The target is an archaeal polymerase beta nucleotidyltransferase domain-containing protein.

Target sequence: MAEPEYIIDEAVKGIMALPGSEGVEFIYLYGSVSSGKSHAGSDIDLCIYYSGTDQEAYKFLLSAMSTVDINILDIKLFRQLPLYIRIDVLKGRLLYARYGPKVYEIAYDTLKEYDEFEPRFFDYIGKEAIR

Starting nanobody: QVQLQESGGGSVQAGGSLRLSCVASGSIFEYLIMDWYRQAPGKQRELVAGILPSGSTKYGDFVKGRFTISRDNAKNTVYLQMDSLKPEDTAVYYCAALDLGPFGGLSRYWGHGTQVTVSS

Modelled complex:
């Protein structure tokens, strides 16, 4: 069985070689816990932030899914995820960023949206993450 | 582990000005998103201002141009210039940092707070 890091690296390369990859702002590796049992067969979860319309993002997602082994790897669109799952994505590992400052903008806006609904939850998670 | 130390709080009459400072240590400052929050007794903590590594700034609606956030990466310091202060600005002001890191992760750190009191 191939090493997880090799599989992840090849997936990112394949995604970034696709037509329309200019719309990819970031790719994150994150845990499967927030994907629940619907992704029980997947060990690797990737999340793409894709700019453009929802239709453009969906078309790109379909192309990206065609480049990976869907029995091993799942791909989600950041902008289509529930808010608290988007926070879980941002706790993960950044694999690709088109423009670093944009990642900070997206993360900040996501965090501020989350603070409006769960004002104290994020403080506790940050402290646990330090451990 | 990021440590944050606020200074510059105090008492001032309405219409006055204060400048808050927050010195950060324990991480690469230029990768931190720096925020000021405030909390008055019995109220929820609210965002006053934030400044991203790019220099991009965000402000709470109540600020209405009265406060200015800035950063000095060479001194690992974020500032909050508060002008035209009102009694309703009375609160404990907290410096906060959000560490995203170049390889991912998400950690938030808080200072101990500094009291700002605005008398009428």
């Amino acid at each position: 069985m191939a090493e997880p890091e090799y599989i992840i690296d090849e997936a990112v390369k394949g995604i970034m070689a696709l037509p329309g990859s200019e719309g990819v702002e970031f790719i994150y590796l994150y845990g499967s816990v927030s994907s629940g049992k619907s992704h029980a067969g997947s060990d690797i979860d990737l999340c793409i932030y894709y700019s453009g319309t929802d239709q453009e993002a969906y078309k790109f997602l379909l192309s990206a899914m065609s480049t990976v082994d869907i029995n091993i790897l799942d791909i989600k669109l950041f902008r289509q995820l529930p808010l608290y799952i988007r926070i879980d994505v941002l706790k993960g590992r950044l694999l690709y960023a088109r423009y670093g400052p944009k990642v900070y903008e997206i993360a900040y806006d996501t965090l501020k949206e989350y603070d409006e609904f769960e004002p104290r939850f994020f403080d506790y998670i940050g402290k646990e993450a330090i451990r | 582990q990021v440590q944050l130390q606020e200074s510059g709080g105090g008492s001032v009459q309405a219409g006055g000005s204060l400048r808050l400072s927050c010195v950060a240590s324990g991480s690469i400052f230029e990768y931190l998103i720096m925020d000021w929050y405030r909390q008055a007794p019995g109220k929820q903590r609210e965002l006053v201002a934030g400044i991203l590594p790019s220099g991009s700034t965000k402000y709470g609606d109540f600020v209405k141009g009265r406060f200015t956030i800035s950063r000095d990466n060479a001194k690992n310091t974020v500032y909050l210039q508060m002008d035209s202060l009102k009694p309703e600005d009375t609160a404990v002001y907290y410096c906060a940092a959000l560490d995203l890191g170049p390889f991912g992760g998400l950690s938030r750190y808080w200072g101990h707070g500094t009291q700002v009191t605005v008398s009428s």

All structures here are modelled, so every effect on binding is a prediction rather than a measurement.

## Step 1: positions 35 and 108

With the starting nanobody as the template, D35→Y + R108→K is predicted to impair binding. In the template, CDR1's D35 hydrogen-bonds to target Y108, while CDR3's R108 lies against target L111 and F122 and forms a salt bridge with D115. The variant cannot be placed reliably. Tyrosine may be too bulky, or lysine a poor substitute for arginine's broad charged group, but their effects cannot be separated.

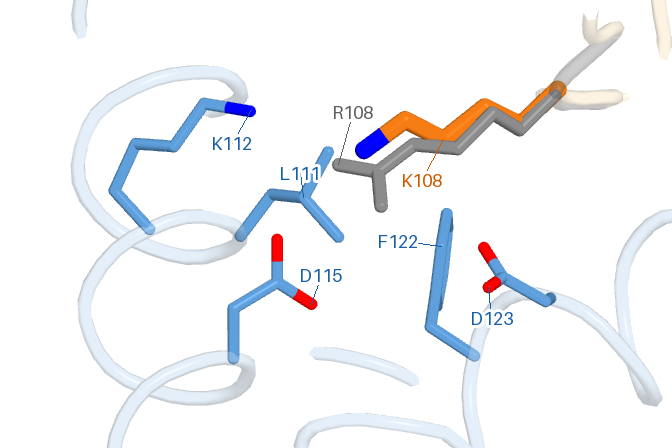
R108→K overlaid on the template's pose near target L111, D115 and F122, with the old side chain gray, the new one orange and target residues blue. The close-ups each come from a single predicted structure, whose polar contacts are dashed; the text follows the consensus of the predictions, so the two can differ.

## Step 2: position 53

P53→D sharply reduces predicted binding. This CDR2 proline rests against target Y104, and the variant has no dependable pose. A charged carboxylate probably suits that aromatic ring less well than proline's nonpolar surface, and losing proline may also loosen the loop. The template keeps P53.

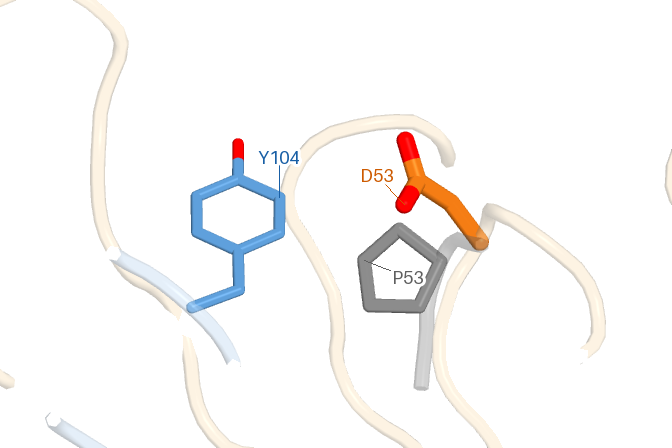
P53→D beside target Y104.

## Step 3: positions 100 and 103

With L100→V + F103→L, both in CDR3, predicted affinity rises. The smaller V100 gives up target V103 but still meets Y104 and A107. Binder F103 only grazes target R93, whereas L103 makes a backbone hydrogen bond with target L94.

Elsewhere, binder L98 gains contact with target Y108, while binder L47 and S56 lose their links to target K112 and E105, respectively. Smaller side chains may let the loop settle differently, though neither edit can be credited alone. Both enter the template.

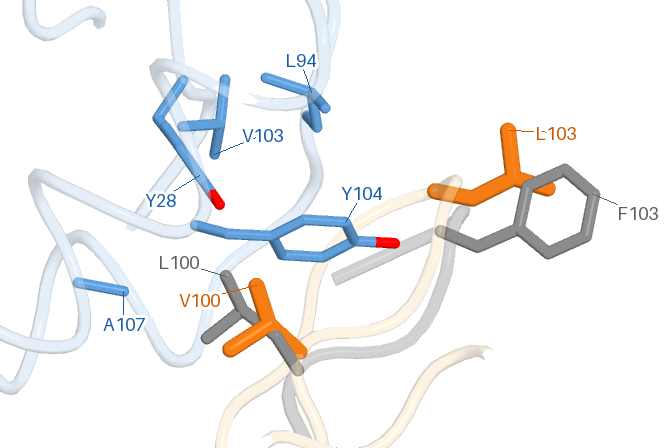
L100→V + F103→L with target L94, V103, Y104 and A107.

## Step 4: position 53

On the updated template, P53→D makes predicted affinity fall steeply. Binder P53 still sits against target Y104, and aspartate again leaves the pose uncertain. The CDR3 changes apparently do nothing to make this proline dispensable, so it stays.

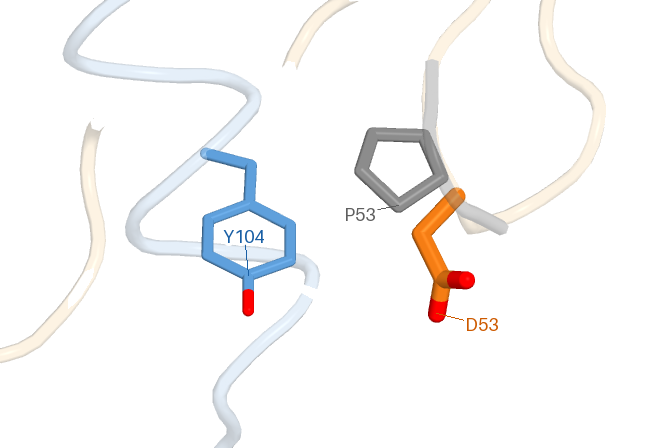
P53→D and the ring of target Y104.

## Step 5: position 102

P102→L is predicted to improve binding. Binder P102 only brushes target L94, while L102 forms a backbone hydrogen bond with it. Unlike proline, leucine has a backbone NH and more conformational freedom, which plausibly helps CDR3 pair with this target strand.

Nearby bonds rearrange: binder L103 lets go of target L94, and binder G105 switches from target G92 to K91. Binder S56 also recovers its hydrogen bond to target E105. L102 is carried forward.

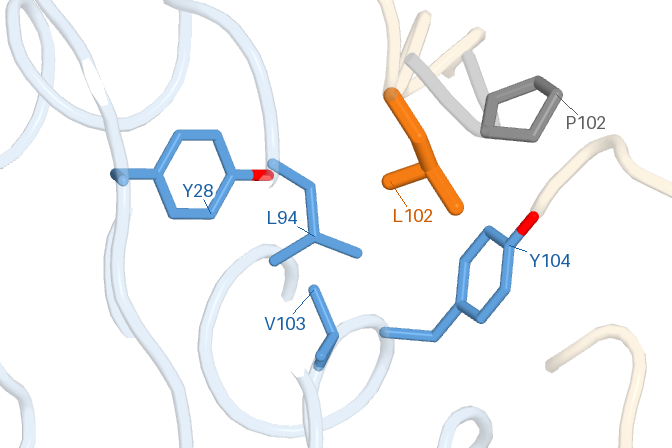
P102→L near target Y28, L94 and Y104, with the previous binder overlaid on the new pose.

## Step 6: positions 52 and 107

After L52→F + S107→N, the modelled interface deteriorates badly. CDR2's L52 nestles among target Y104, E105 and Y108, whereas binder S107 only skims target K127 and I130. Crowding by the phenyl ring is a reasonable suspicion, but with paired edits and no trustworthy pose it remains an inference. Neither edit is kept.

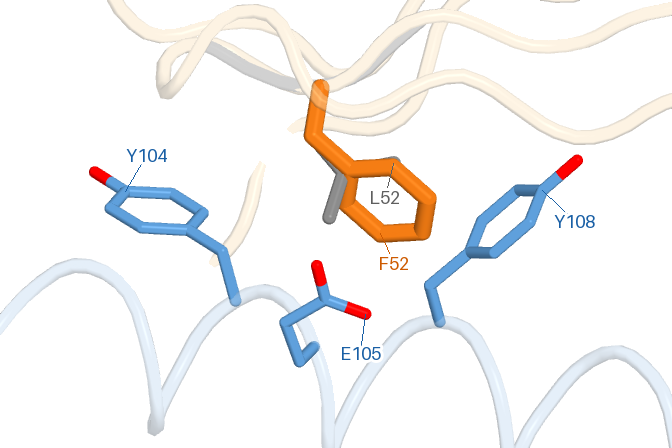
L52→F overlaid on the template's pose among target Y104, E105 and Y108.

## Step 7: positions 53 and 103

P53→L + L103→I greatly reduces predicted binding. Binder P53 contacts target Y104, while binder L103 has only glancing contact with target G92 and R93. The variant finds no convincing placement. If position 53 is responsible, being nonpolar is not enough, and proline's compact shape or rigidity matters too. The template stays as it is.

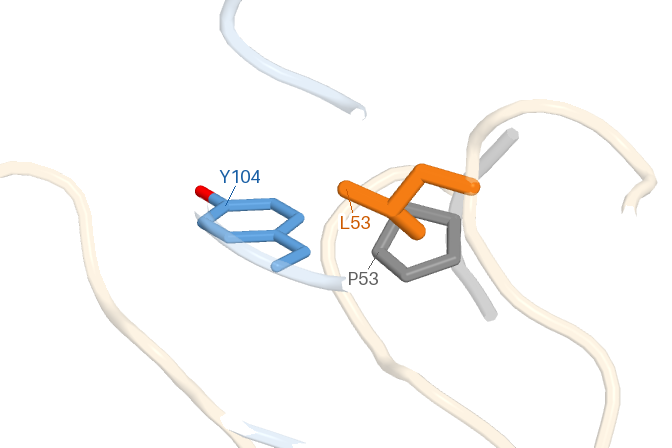
P53→L next to target Y104.

## Step 8: position 53

P53→D, now in the template containing L102, is predicted to impair binding severely. Replacing the proline that meets target Y104 once more yields no reliable pose, and the edit is dropped. The same result across different CDR3 sequences suggests a requirement local to CDR2.

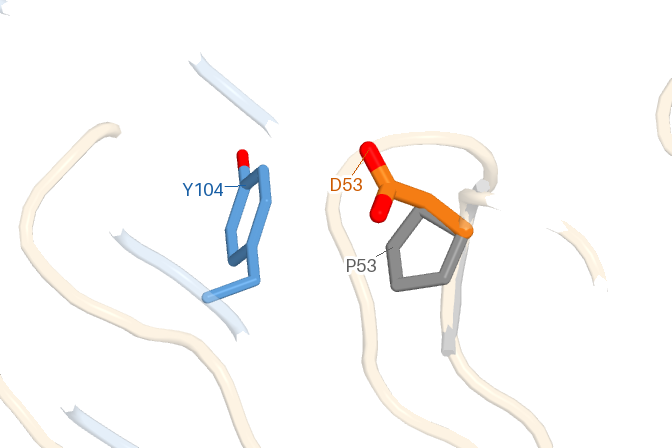
P53→D shown with target Y104.

## Step 9: positions 103 and 107

With L103→F + S107→W, predicted binding is essentially unchanged. Before and after, binder position 103 merely grazes target R93, and position 107 does the same with target I130. Both seem to lie at the rim, where large rings fit without adding much. The template retains L103 and S107.

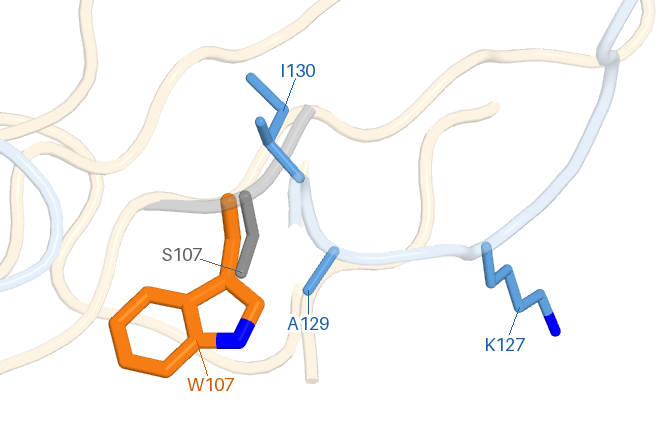
S107→W near target K127, A129 and I130.

## Step 10: position 52

L52→K causes a large fall in predicted affinity. Binder L52 fits against target Y104, E105 and Y108, and the lysine variant has no well-defined pose. Although target E105 might look like a partner for a positive charge, the flanking tyrosines probably favor a compact nonpolar group. L52 stays.

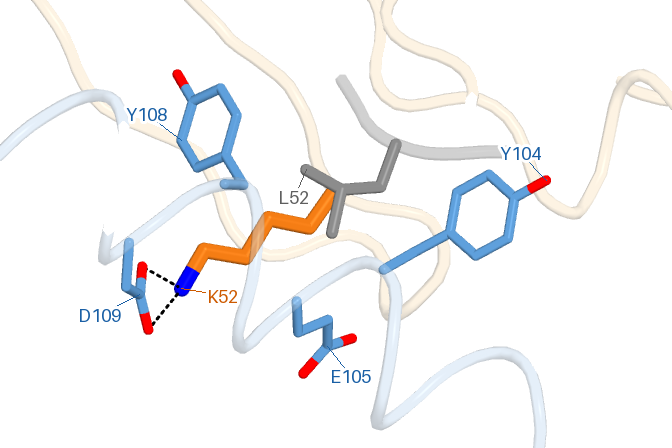
L52→K with target Y104, E105, Y108 and D109.

## Step 11: position 98

With L98→I, the modelled interface improves. In the template, CDR3's L98 contacts target L111; isoleucine keeps that contact and also reaches target Y108. Branching closer to the backbone may fit better between these residues on successive helical turns. Binder S54 also gains contact with target P101, while binder R45 loses target F122 and binder K58 loses its salt bridge to target D109. I98 joins the template.

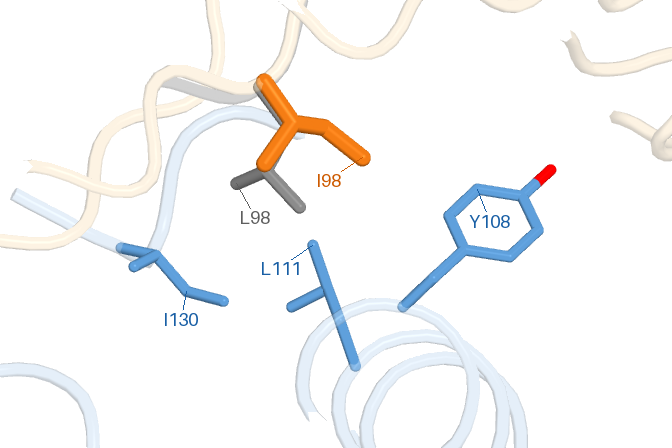
L98→I beside target Y108, L111 and I130.

## Step 12: position 106

L106→I is predicted to impair binding strongly. CDR3's L106 lies against target I87, L90 and K91. Isoleucine holds the latter two and adds a backbone hydrogen bond to L90, but no longer reaches I87. Binder G104 and G105 also lose their backbone bonds to target G92 and K91.

New bonds from binder Y31 to target Y104 and binder K58 to target D109 evidently do not compensate. The swap that helps at position 98 seems here to shorten the reach and disturb the loop, so L106 remains.

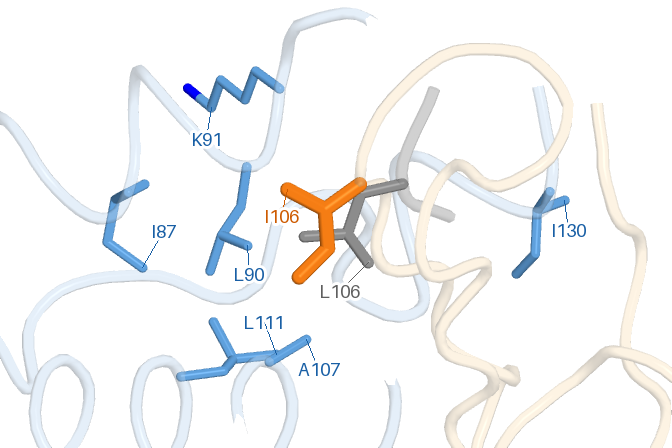
L106→I among target I87, L90, K91 and L111.

## Step 13: positions 107 and 108

Following S107→E + R108→F, predicted binding is much reduced. Binder S107 only brushes target R131, and E107 finds no lasting partner. Binder F108 keeps target L111 and adds F122 and I125, but cannot make arginine's salt bridge to target D115.

Binder L102 and G104 lose their backbone bonds to the target, and binder L106 trades target L90 for L111. Despite a salt bridge gained between binder R45 and target D123, CDR3 appears less well anchored. Both edits are discarded.

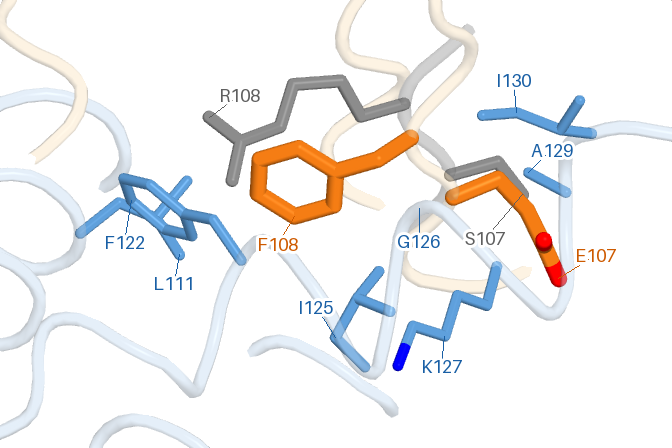
S107→E + R108→F with target L111, F122, I125 and I130.

## Step 14: positions 54 and 108

S54→V + R108→F makes the modelled interface deteriorate markedly. Binder V54 touches target P101 just as serine does. Binder F108 meets target L111, F122 and I125 and adds a backbone bond to K127, but the D115 salt bridge and binder L102's bond to target L94 disappear again.

Binder S56 and K58 also lose their bonds to target E105, although salt bridges form with target D109 and D123. R108→F is the likely common cause in this step and the previous one, but neither tests it alone. The template is unchanged.

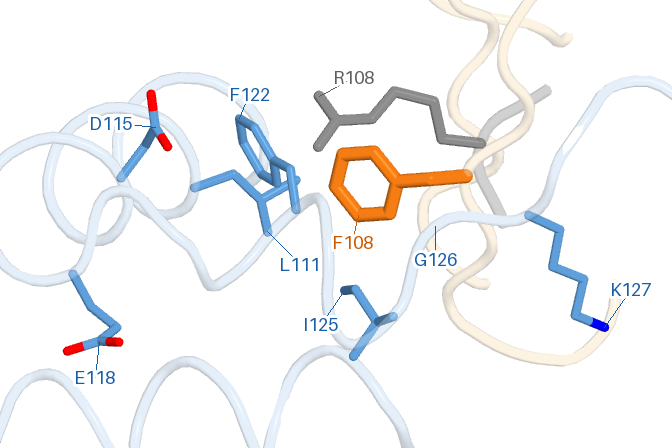
R108→F near target L111, D115, F122, I125 and K127.

## Step 15: positions 53 and 106

With P53→W + L106→Q, predicted affinity falls sharply. The nanobody adopts a different pose: W53 only skims target K91 and Q106 target E118, replacing the close contacts with target Y104 and with I87, L90 and K91. Extra bulk at one site and polarity at the other may each be disruptive. Neither edit is adopted.

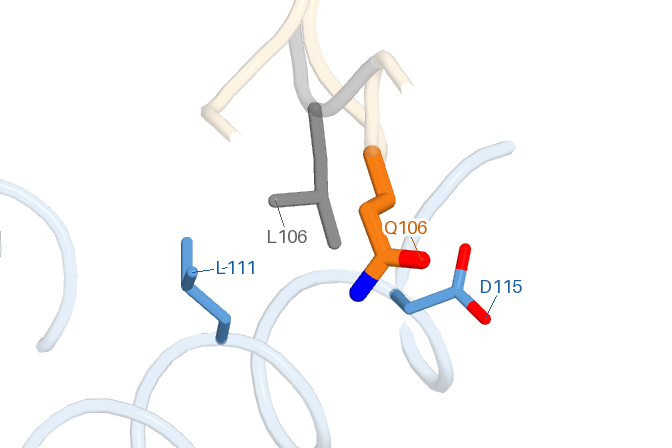
L106→Q with target L111 and D115, the previous binder overlaid on the new pose.

## Step 16: position 58

K58→I is predicted to impair binding greatly. CDR2's K58 pairs its charge with target E105 and rests against target Y108. Isoleucine has neither the charge nor the length, a plausible explanation, although the variant's pose is too uncertain to confirm it. K58 is retained.

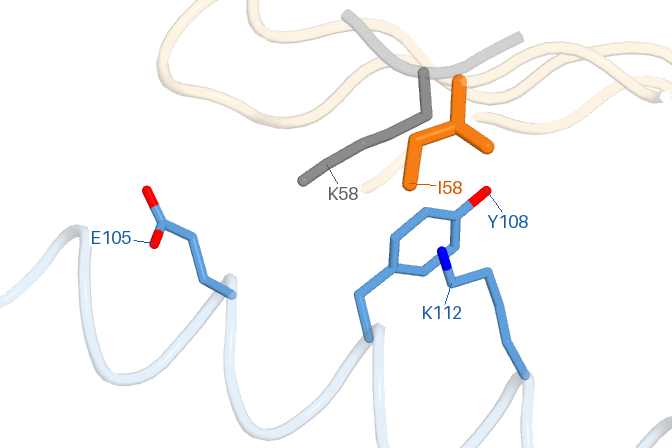
K58→I beside target E105, Y108 and K112.

## What the predictions favor

The best design is the template from step 11, carrying L98→I + L100→V + P102→L + F103→L. Its predicted binding is greatly improved over the start, and its interface is modelled with confidence.

Final sequence: QVQLQESGGGSVQAGGSLRLSCVASGSIFEYLIMDWYRQAPGKQRELVAGILPSGSTKYGDFVKGRFTISRDNAKNTVYLQMDSLKPEDTAVYYCAAIDVGLLGGLSRYWGHGTQVTVSS

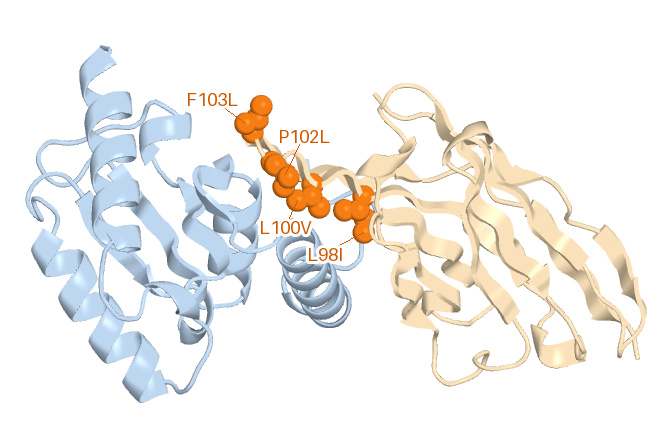
The final complex, with the target pale blue, the binder pale orange and side chains that differ from the start as orange spheres.

The predictions favor close nonpolar coverage of the target helix bearing Y104, A107, Y108 and L111. Binder I33, L52, P53, I98 and V100 supply it with small to medium side chains. Polar partners surround that patch: binder D35 bonds to target Y108, binder S56 and K58 to target E105, and binder Y37 and R108 to target D115.

They also favor a CDR3 whose backbone pairs with the target, through binder L102, G104 and G105 bonding to target L94, G92 and K91, respectively. Leucine suits binder position 102, where it meets target L94 and Y104, and position 106, where it reaches target I87. Binder positions 103 and 107 appear more tolerant, accepting aromatic rings together without predicted gain.

In the binder, the models argue against aspartate at 53, lysine at 52, and isoleucine at 58 or 106. Paired edits also cast doubt on bulkier residues at 35, 52 and 53, and on replacing R108, even when the replacement adds nonpolar contact.